Mutating a nanobody against Peptidase S1

The target was Peptidase S1 from Gammaproteobacteria: MSLETRTFTLAALVSSGLLLGTGGAALAAKGGDASQQPNWMGTPLYETVELTSGFDDDPYTVDLDAGGDGSVDESLAPGCAGNINLEKPDVDLNYESGDYPLFITVNSSADTTLVVYGPEGRWYCNDDFGSSDPMVVFHNPQSGNYNIWVGVYEGSSNPDATLTFTEINPM

The starting nanobody, numbered sequentially like the target, was: EVQLVESGGGLVQAGGSLRLSCVASGITISEKYMAWYRQPPGNERDWVATIFGDNIEYADSVKGRFTVSRDNAKNTLYLQMNSLEPEDTATYYCWDNDNRIWGQGTLVTVSS

Predicted structure:
């Protein structure tokens, strides 16, 4: 597997949150200190989900209210947009990867957006500027901590949404 | 019952081309989420490309050199590999996401 090697040094990795101020053992690559980045270290608003690749309860869903008082744009990563809670994720996923891709998607009657911070310290975003719900696909997911925000593209509402984790293409 | 059978691998010099085939049986592959992965010797399996309907995505390492296509009449997924590099040496696998089925793989060796 070829990951772009950044200047981050992987120290001997142990549990989340205590590894040099970042998440668990596989998460030592997480870092960055952009003053306007969503706070991935915040306690998730709704749930910390634990999944191992091949999980029987596929798809796994979390019902939540989308949105928040802060905003993101493409300065964070390509496809980023919308209003989210900048102080904490909506959901954390602790994922043990295997041979399957990981799909993260949102279903809502409202125009939602999706922001994910991966265990390797990269931001992934998608919105539904088109006719489809947002989705982020990890074709070769890493094991570790994923931080997920479900935003709204515009407006100040907090509409109902369903966040889905699946290893089978939901489309 | 569902089977994916890859073929077309072999030994090729750097800069050369190969076309891999993945013949499906027990399913119809049209419009399905299908993918190519590869496993370099001694390494983990890496994603190469995905096709779903008319949408095609490529890993950055192969973009511009590899092309995925699908022949619905032959129920076959193809991977055209051009400008091959020694780093492309791997066993290439076809993947059917809906049924979670891998093919047996076909070995591609690119010599410098």
């Amino acid at each position: 597997m070829s990951l772009e090697t950044r200047t981050f040094t992987l120290a001997a990795l142990v549990s989340s949150g205590l590894l040099l101020g970042t998440g668990g053992a596989a998460l030592a690559a997480k870092g960055g200190d952009a003053s306007q980045q969503p706070n991935w270290m915040g306690t998730p608003l709704y749930e910390t989900v634990e999944l191992t690749s091949g999980f029987d309860d596929d798809p796994y869903t979390v019902d939540l209210d989308a949105g928040g008082d802060g905003s993101v744009d493409e300065s964070l990563a390509p496809g980023c947009a919308g209003n989210i809670n900048l102080e904490k994720p909506d959901v954390d996923l602790n994922y043990e990867s295997g041979d399957y891709p990981l799909f993260i998607t949102v279903n809502s009657s409202a125009d939602t957006t999706l922001v994910v911070y991966g265990p390797e310290g990269r931001w992934y975003c998608n919105d539904d500027f088109g006719s489809s719900d947002p989705m982020v696909v990890f074709h070769n997911p890493q094991s570790g901590n994923y931080n997920i925000w479900v935003g709204v593209y515009e407006g100040s509402s907090n509409p109902d949404a369903t966040l889905t984790f699946t290893e089978i293409n939901p489309m | 019952e569902v089977q994916l059978v890859e073929s077309g691998g072999g030994l090729v010099q750097a800069g050369g081309s190969l076309r891999l085939s993945c013949v499906a049986s027990g399913i119809t592959i049209s419009e399905k989420y299908m993918a190519w992965y590869r496993q370099p010797p001694g390494n983990e399996r890496d994603w190469v490309a995905t096709i779903f309907g008319d949408n095609i995505e490529y890993a950055d390492s192969v973009k511009g050199r590899f092309t995925v296509s699908r022949d619905n009449a032959k129920n076959t997924l193809y991977l055209q590999m051009n400008s091959l590099e020694p780093e492309d040496t791997a066993t290439y696998y076809c993947w059917d996401n809906d049924n979670r089925i891998w093919g047996q793989g076909t070995l591609v060796t690119v010599s410098s």

All structures were predicted, and each verdict on whether binding rose, fell or held steady came from computation rather than measurement.

The first mutant carried D98E in CDR3, where the aspartate had no consistent contact with the target. The result was a predicted gain, and this mutant became the reference. E98 grazed target I168, and framework W47 gained a backbone hydrogen bond to target N140. The longer side chain may have helped by reaching the surface, though so light a touch explains little.

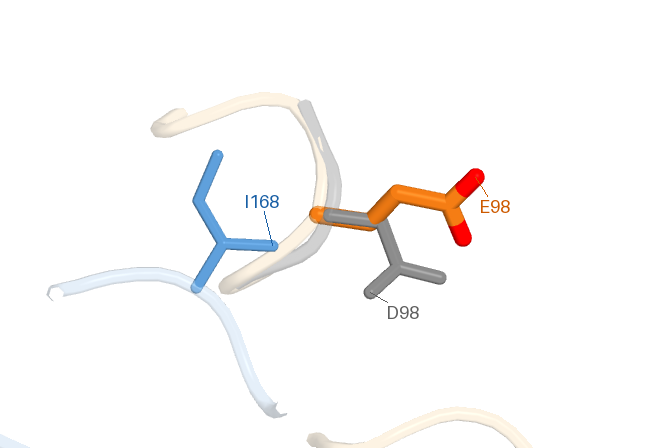
D98E is shown near I168, with the old side chain gray, the new one orange and the target's residues blue. These views use one predicted model apiece and draw its polar contacts as dashes; the text counts only contacts that most of the models share.

Y33F in CDR1 was paired with E98N. Y33 had rested against target F103 and N169 and hydrogen-bonded to target H139, while E98 had brushed I168. The pair was far inferior by the score. F33 kept the packing but, lacking a hydroxyl, lost the hydrogen bond, and N98 lightly touched I168 and N169. Binder E57 also came near target D127, a like charge. Either the lost bond or the repulsion could have mattered, and the mutations were not separated.

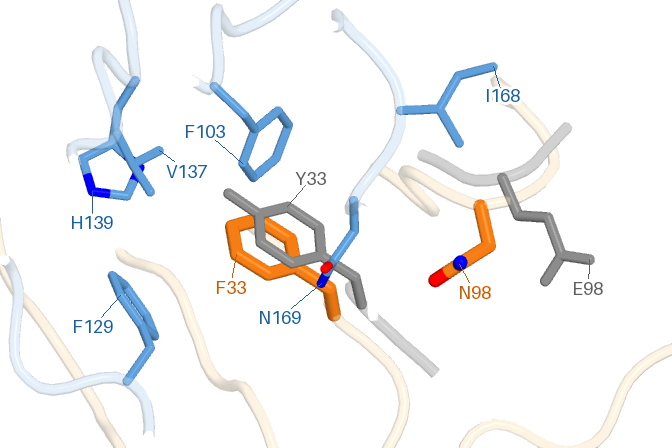
Y33F and E98N are shown with target F103, H139, I168 and N169.

W95S and N97V changed CDR3 together. W95 had lain against target Y100 and P101. N97 had packed on target F103 and I168 and hydrogen-bonded to the backbone of E167 and N169. A large predicted loss followed, with no reliable placement of the binder. Serine lacks a ring and valine cannot hydrogen-bond through its side chain, so either could have removed an anchor.

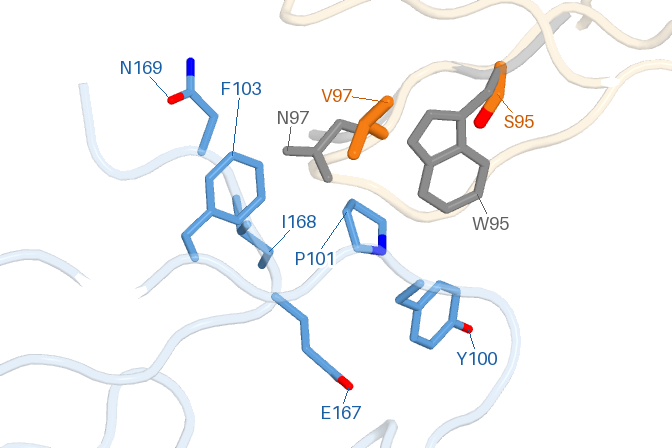
W95S and N97V, laid onto the earlier pose, are shown with target Y100, P101, F103, E167 and N169.

Y33W came with N55F in CDR2. Y33 had contacted target F103, H139 and N169, whereas N55 had no stable partner. Together they were predicted to boost binding, and both joined E98 in the reference. W33 spread across target F103, F129, V137, H139 and N169, and F55 also met F129. Covering this largely nonpolar patch probably outweighed the loss of the W47 bond to N140 and the N97 contact with I168, though neither mutation can take the credit alone.

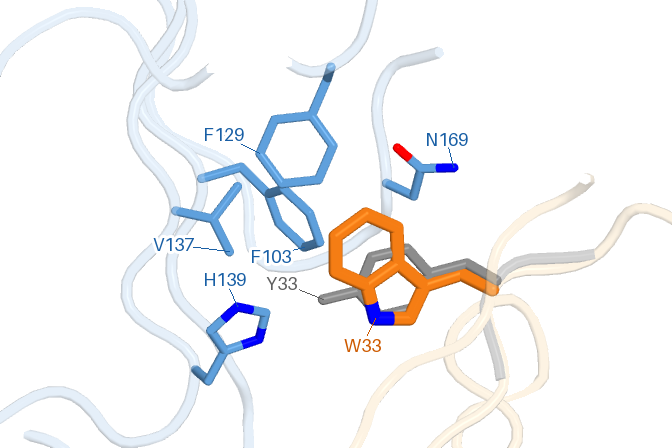
Y33W is shown with target F103, F129, V137, H139 and N169.

N97T altered the asparagine that sat on target F103 and bonded to the backbone of E167 and N169. It was predicted to diminish binding sharply. T97 packed on F103 and I168 but made neither hydrogen bond, and binder W33 slipped off H139, although W47 regained its bond to N140. The short, branched threonine probably could not reach the backbone groups that the amide had satisfied.

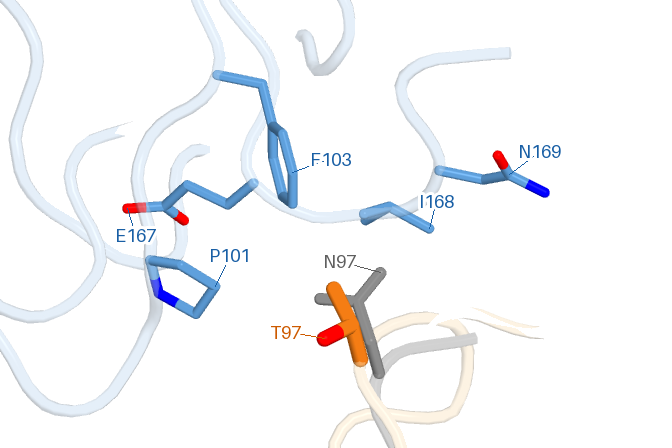
N97T is shown with target F103, E167, I168 and N169.

F52Q in CDR2 was combined with R100M in CDR3. F52 had leaned on target M171, and binder R100 had formed a salt bridge with target D58 while lying against target Y100 and I168. This mutant scored far below the reference. No trustworthy complex emerged, and the cause could have been the missing ring, the missing charge or both.

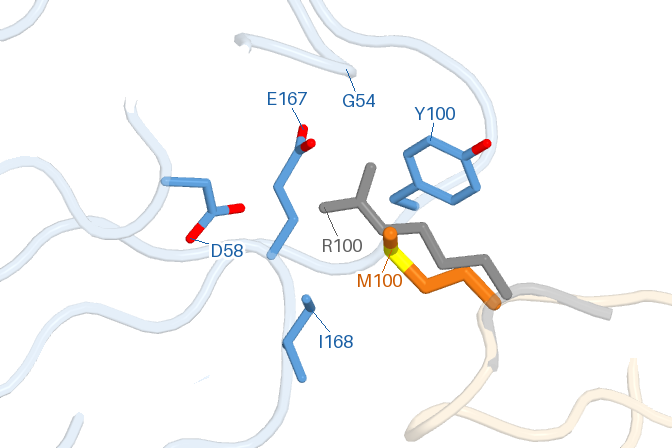
R100M, laid onto the earlier pose, is shown with target D58, Y100, E167 and I168.

F52D put a carboxylate in place of the ring that met target M171. The predicted loss was large. D52 only skimmed target N169, and binder W33 left F129 and V137 while picking up P101. A short, charged side chain was probably a poor partner for methionine, and the disturbance seemed to spread to W33.

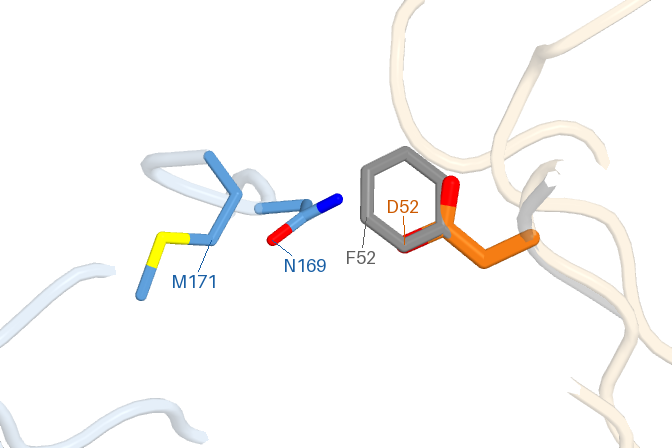
F52D is shown with target N169 and M171.

W33L replaced the tryptophan that spanned target F103, F129, V137, H139 and N169. By the score it was much inferior. L33 retained only F103 and F129, binder T50 came to touch F129, and N97 traded its backbone bond to N169 for one to I168. Losing contact with N169 through both residues may have been costly.

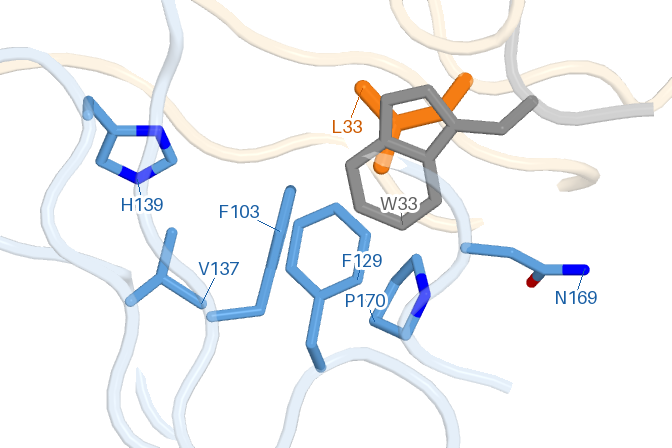
W33L is shown with target F103, F129, V137, H139 and N169.

W33N put a small amide where the same tryptophan had covered the patch around target F103. Predicted binding fell steeply. The binder could not be placed with confidence, so no new contacts could be read, though the lost packing was a plausible cause.

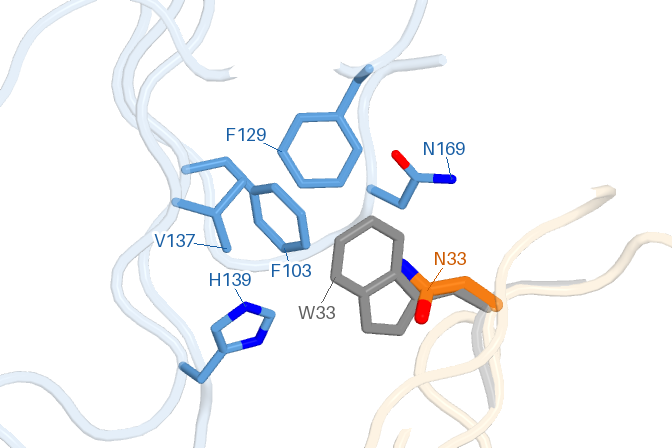
W33N, laid onto the earlier pose, is shown with target F103, F129, V137, H139 and N169.

W33Q offered that patch a longer amide in place of the tryptophan. This too was a large predicted loss, again without a dependable model of the complex. The extra reach apparently did not make up for the ring in this reference.

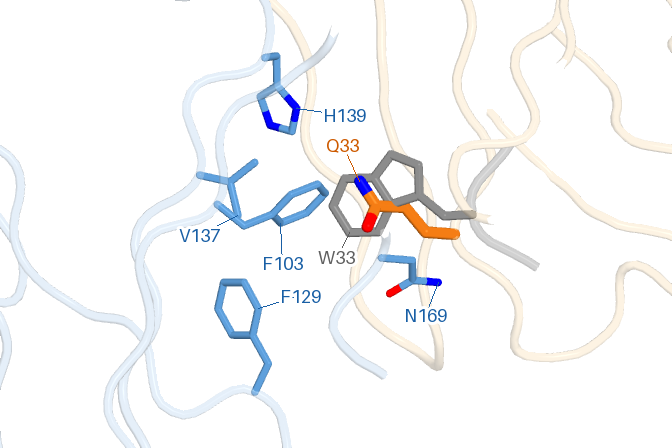
W33Q is shown with target F103, F129, V137, H139 and N169.

F52L exchanged the ring on target M171 for a branched nonpolar side chain. It was predicted to diminish binding greatly. L52 made only glancing contact with N169 and M171, and binder W33 lost F129, while N97 gained I168. Being hydrophobic was evidently not enough, and leucine probably lacked the reach or shape.

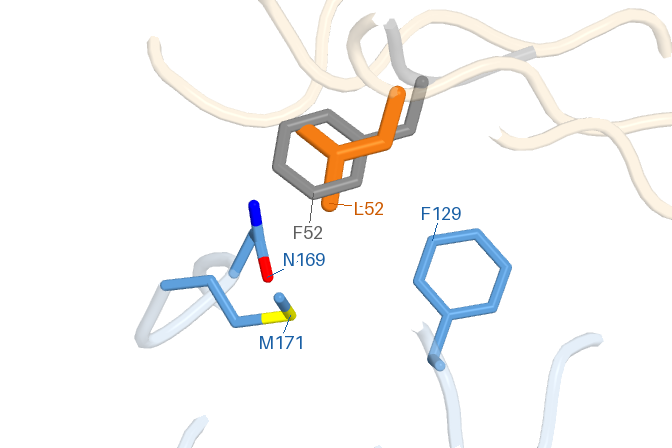
F52L is shown with target F129, N169 and M171.

F52R and N97V together changed the contact with target M171 and the residue that sat on F103 and bonded to the backbone of E167 and N169. The mutant was far inferior by the score and had no credible pose. Other substitutions at each position had already been costly alone, so both may have contributed.

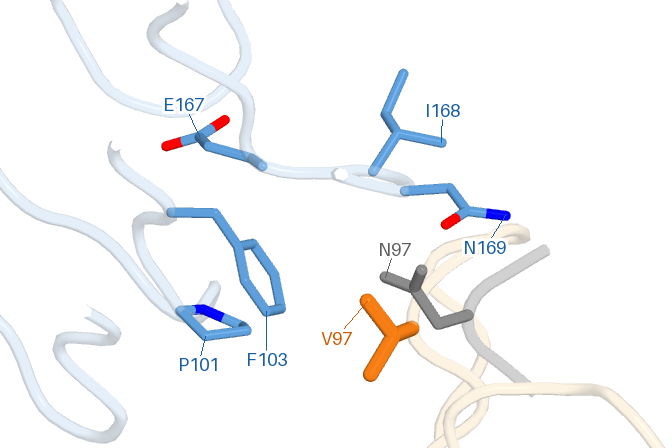
N97V is shown with target F103, E167, I168 and N169.

R100L removed the binder arginine that paired with target D58 and lay along target Y100 and I168. A large predicted loss resulted, and the binding geometry became uncertain. Leucine offers nonpolar surface but neither the length nor the positive charge of arginine, which probably suited a site flanked by acidic D58 and E167.

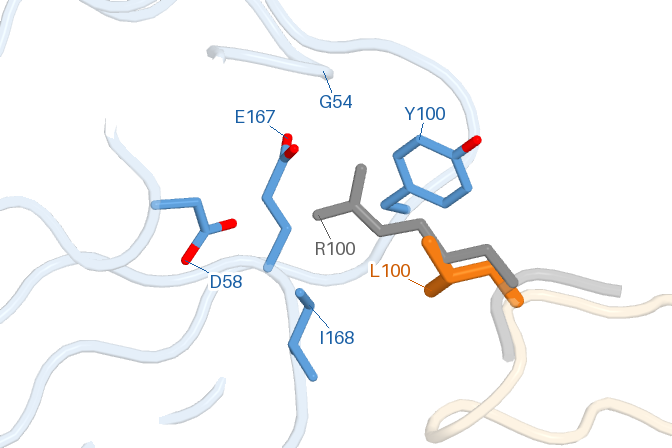
R100L is shown with target D58, Y100, E167 and I168.

F52G stripped away the side chain that touched target M171. Binding was predicted to drop heavily. G52 made no lasting contact, and binder W33 lost H139. As with aspartate and leucine, the effect reached position 33, suggesting that F52 also helped hold the tryptophan in place.

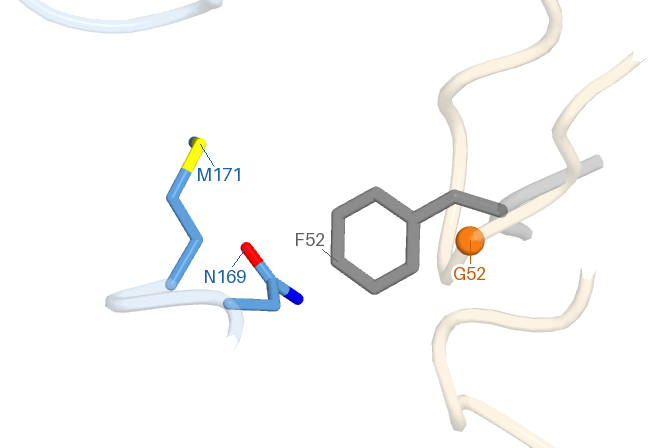
F52G is shown with target N169 and M171.

F52M set a long, flexible side chain where the ring had met target M171. It was inferior by the score, though less so than the other replacements here. M52 still packed on M171, with no other contact changes. Preserving that contact probably limited the damage, while a rigid ring may have fitted more snugly.

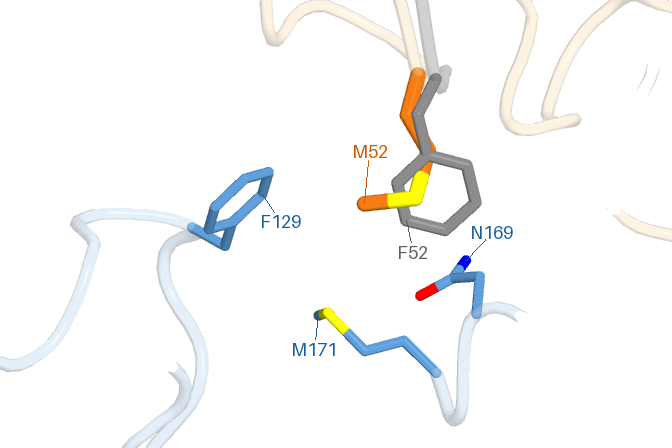
F52M is shown with target F129, N169 and M171.

F55Y was made alongside N97D. F55 had touched target F129, and N97 had packed on F103 and bonded to the backbone of E167 and N169. The outcome was a predicted loss. Y55 stayed on F129, and D97 kept F103 and the bond to N169 but lost the one to E167. Aspartate can accept hydrogen bonds but normally cannot donate them, which may explain this, although the added hydroxyl at 55 could also have contributed.

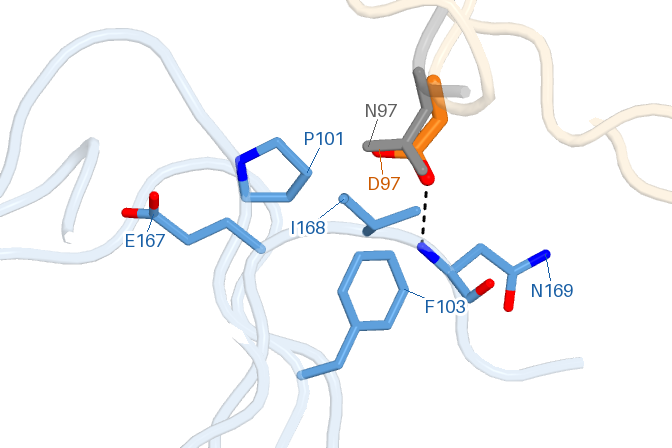
N97D is shown with target F103, E167 and N169.

W95Y changed the CDR3 ring that lay against target Y100 and P101. It was predicted to boost binding strongly and was carried into the reference. Y95 packed on the same residues, so the contacts did not explain the gain. The smaller ring may simply have fitted better.

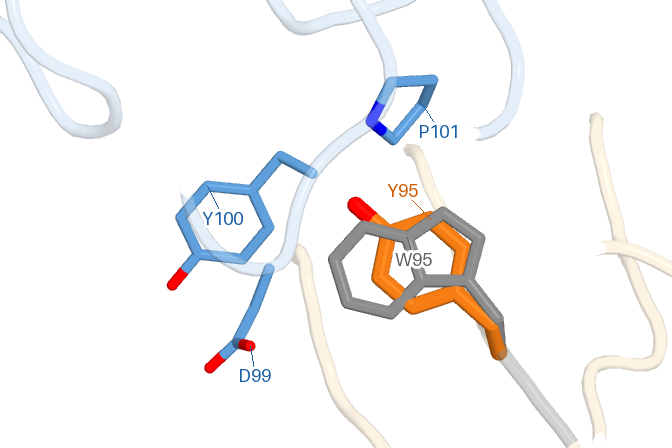
W95Y is shown with target D99, Y100 and P101, with the old binder laid onto the new pose.

W33D was paired with Y95F. W33 had covered target F103, F129, V137, H139 and N169, and Y95 had rested on Y100 and P101. Predicted binding was essentially unchanged, and the reference was kept. D33 touched only N169, hydrogen-bonding to it, while F95 retained both partners. Binder N97 gained I168, and Y37 lost its packing on H139. The new bond or F95 may have offset the lost surface, but neither mutation was tested alone. Tryptophan at 33 was thus not indispensable in every background.

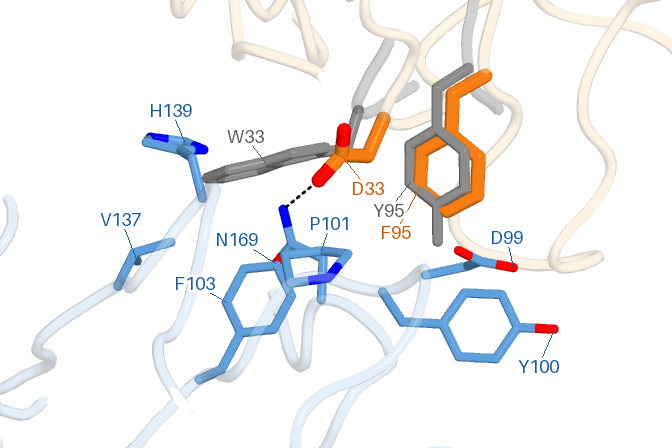
W33D and Y95F are shown with target Y100, P101, F103, V137, H139 and N169.

The best design carried Y33W, N55F, W95Y and D98E, had a confidently predicted interface, and was far superior to the start by the score: EVQLVESGGGLVQAGGSLRLSCVASGITISEKWMAWYRQPPGNERDWVATIFGDFIEYADSVKGRFTVSRDNAKNTLYLQMNSLEPEDTATYYCYDNENRIWGQGTLVTVSS

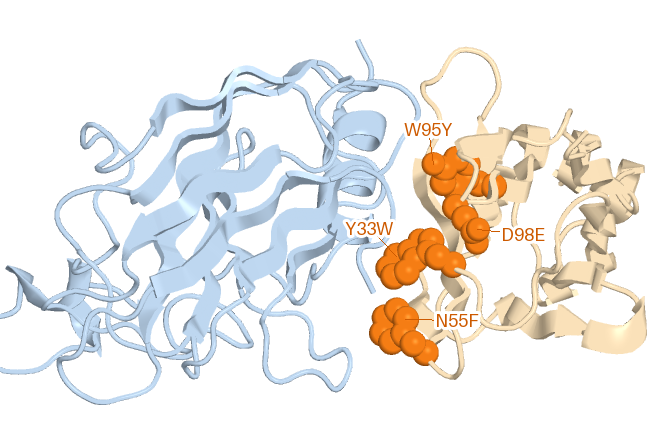
The final complex is shown with the target pale blue, the binder pale orange and the side chains that differ from the start as orange spheres.

Overall, the predictions favored aromatic packing held in place by a few polar anchors. They preferred tyrosine to tryptophan at binder position 95, against target Y100 and P101, and phenylalanine at 52, against M171. They also favored W33 and F55 as a pair over the patch around target F103 and F129. Asparagine suited position 97, where it bonded to the target backbone at E167 and N169. Arginine suited position 100, where its salt bridge was with target D58 in earlier models and E167 in the final one. Glutamate was preferred to aspartate at 98, despite little contact. Binder Y37, W47, T50 and E57 surrounded target H139, and R45 and W102 bonded to N140 and D99, respectively, but none of these was varied.

The predictions argued against replacing the ring at 52, giving up the backbone bonds at 97, or putting a neutral aliphatic residue at 100. They also disfavored leucine or an amide at 33, where aspartate was tolerated in the one mutant that also carried F95.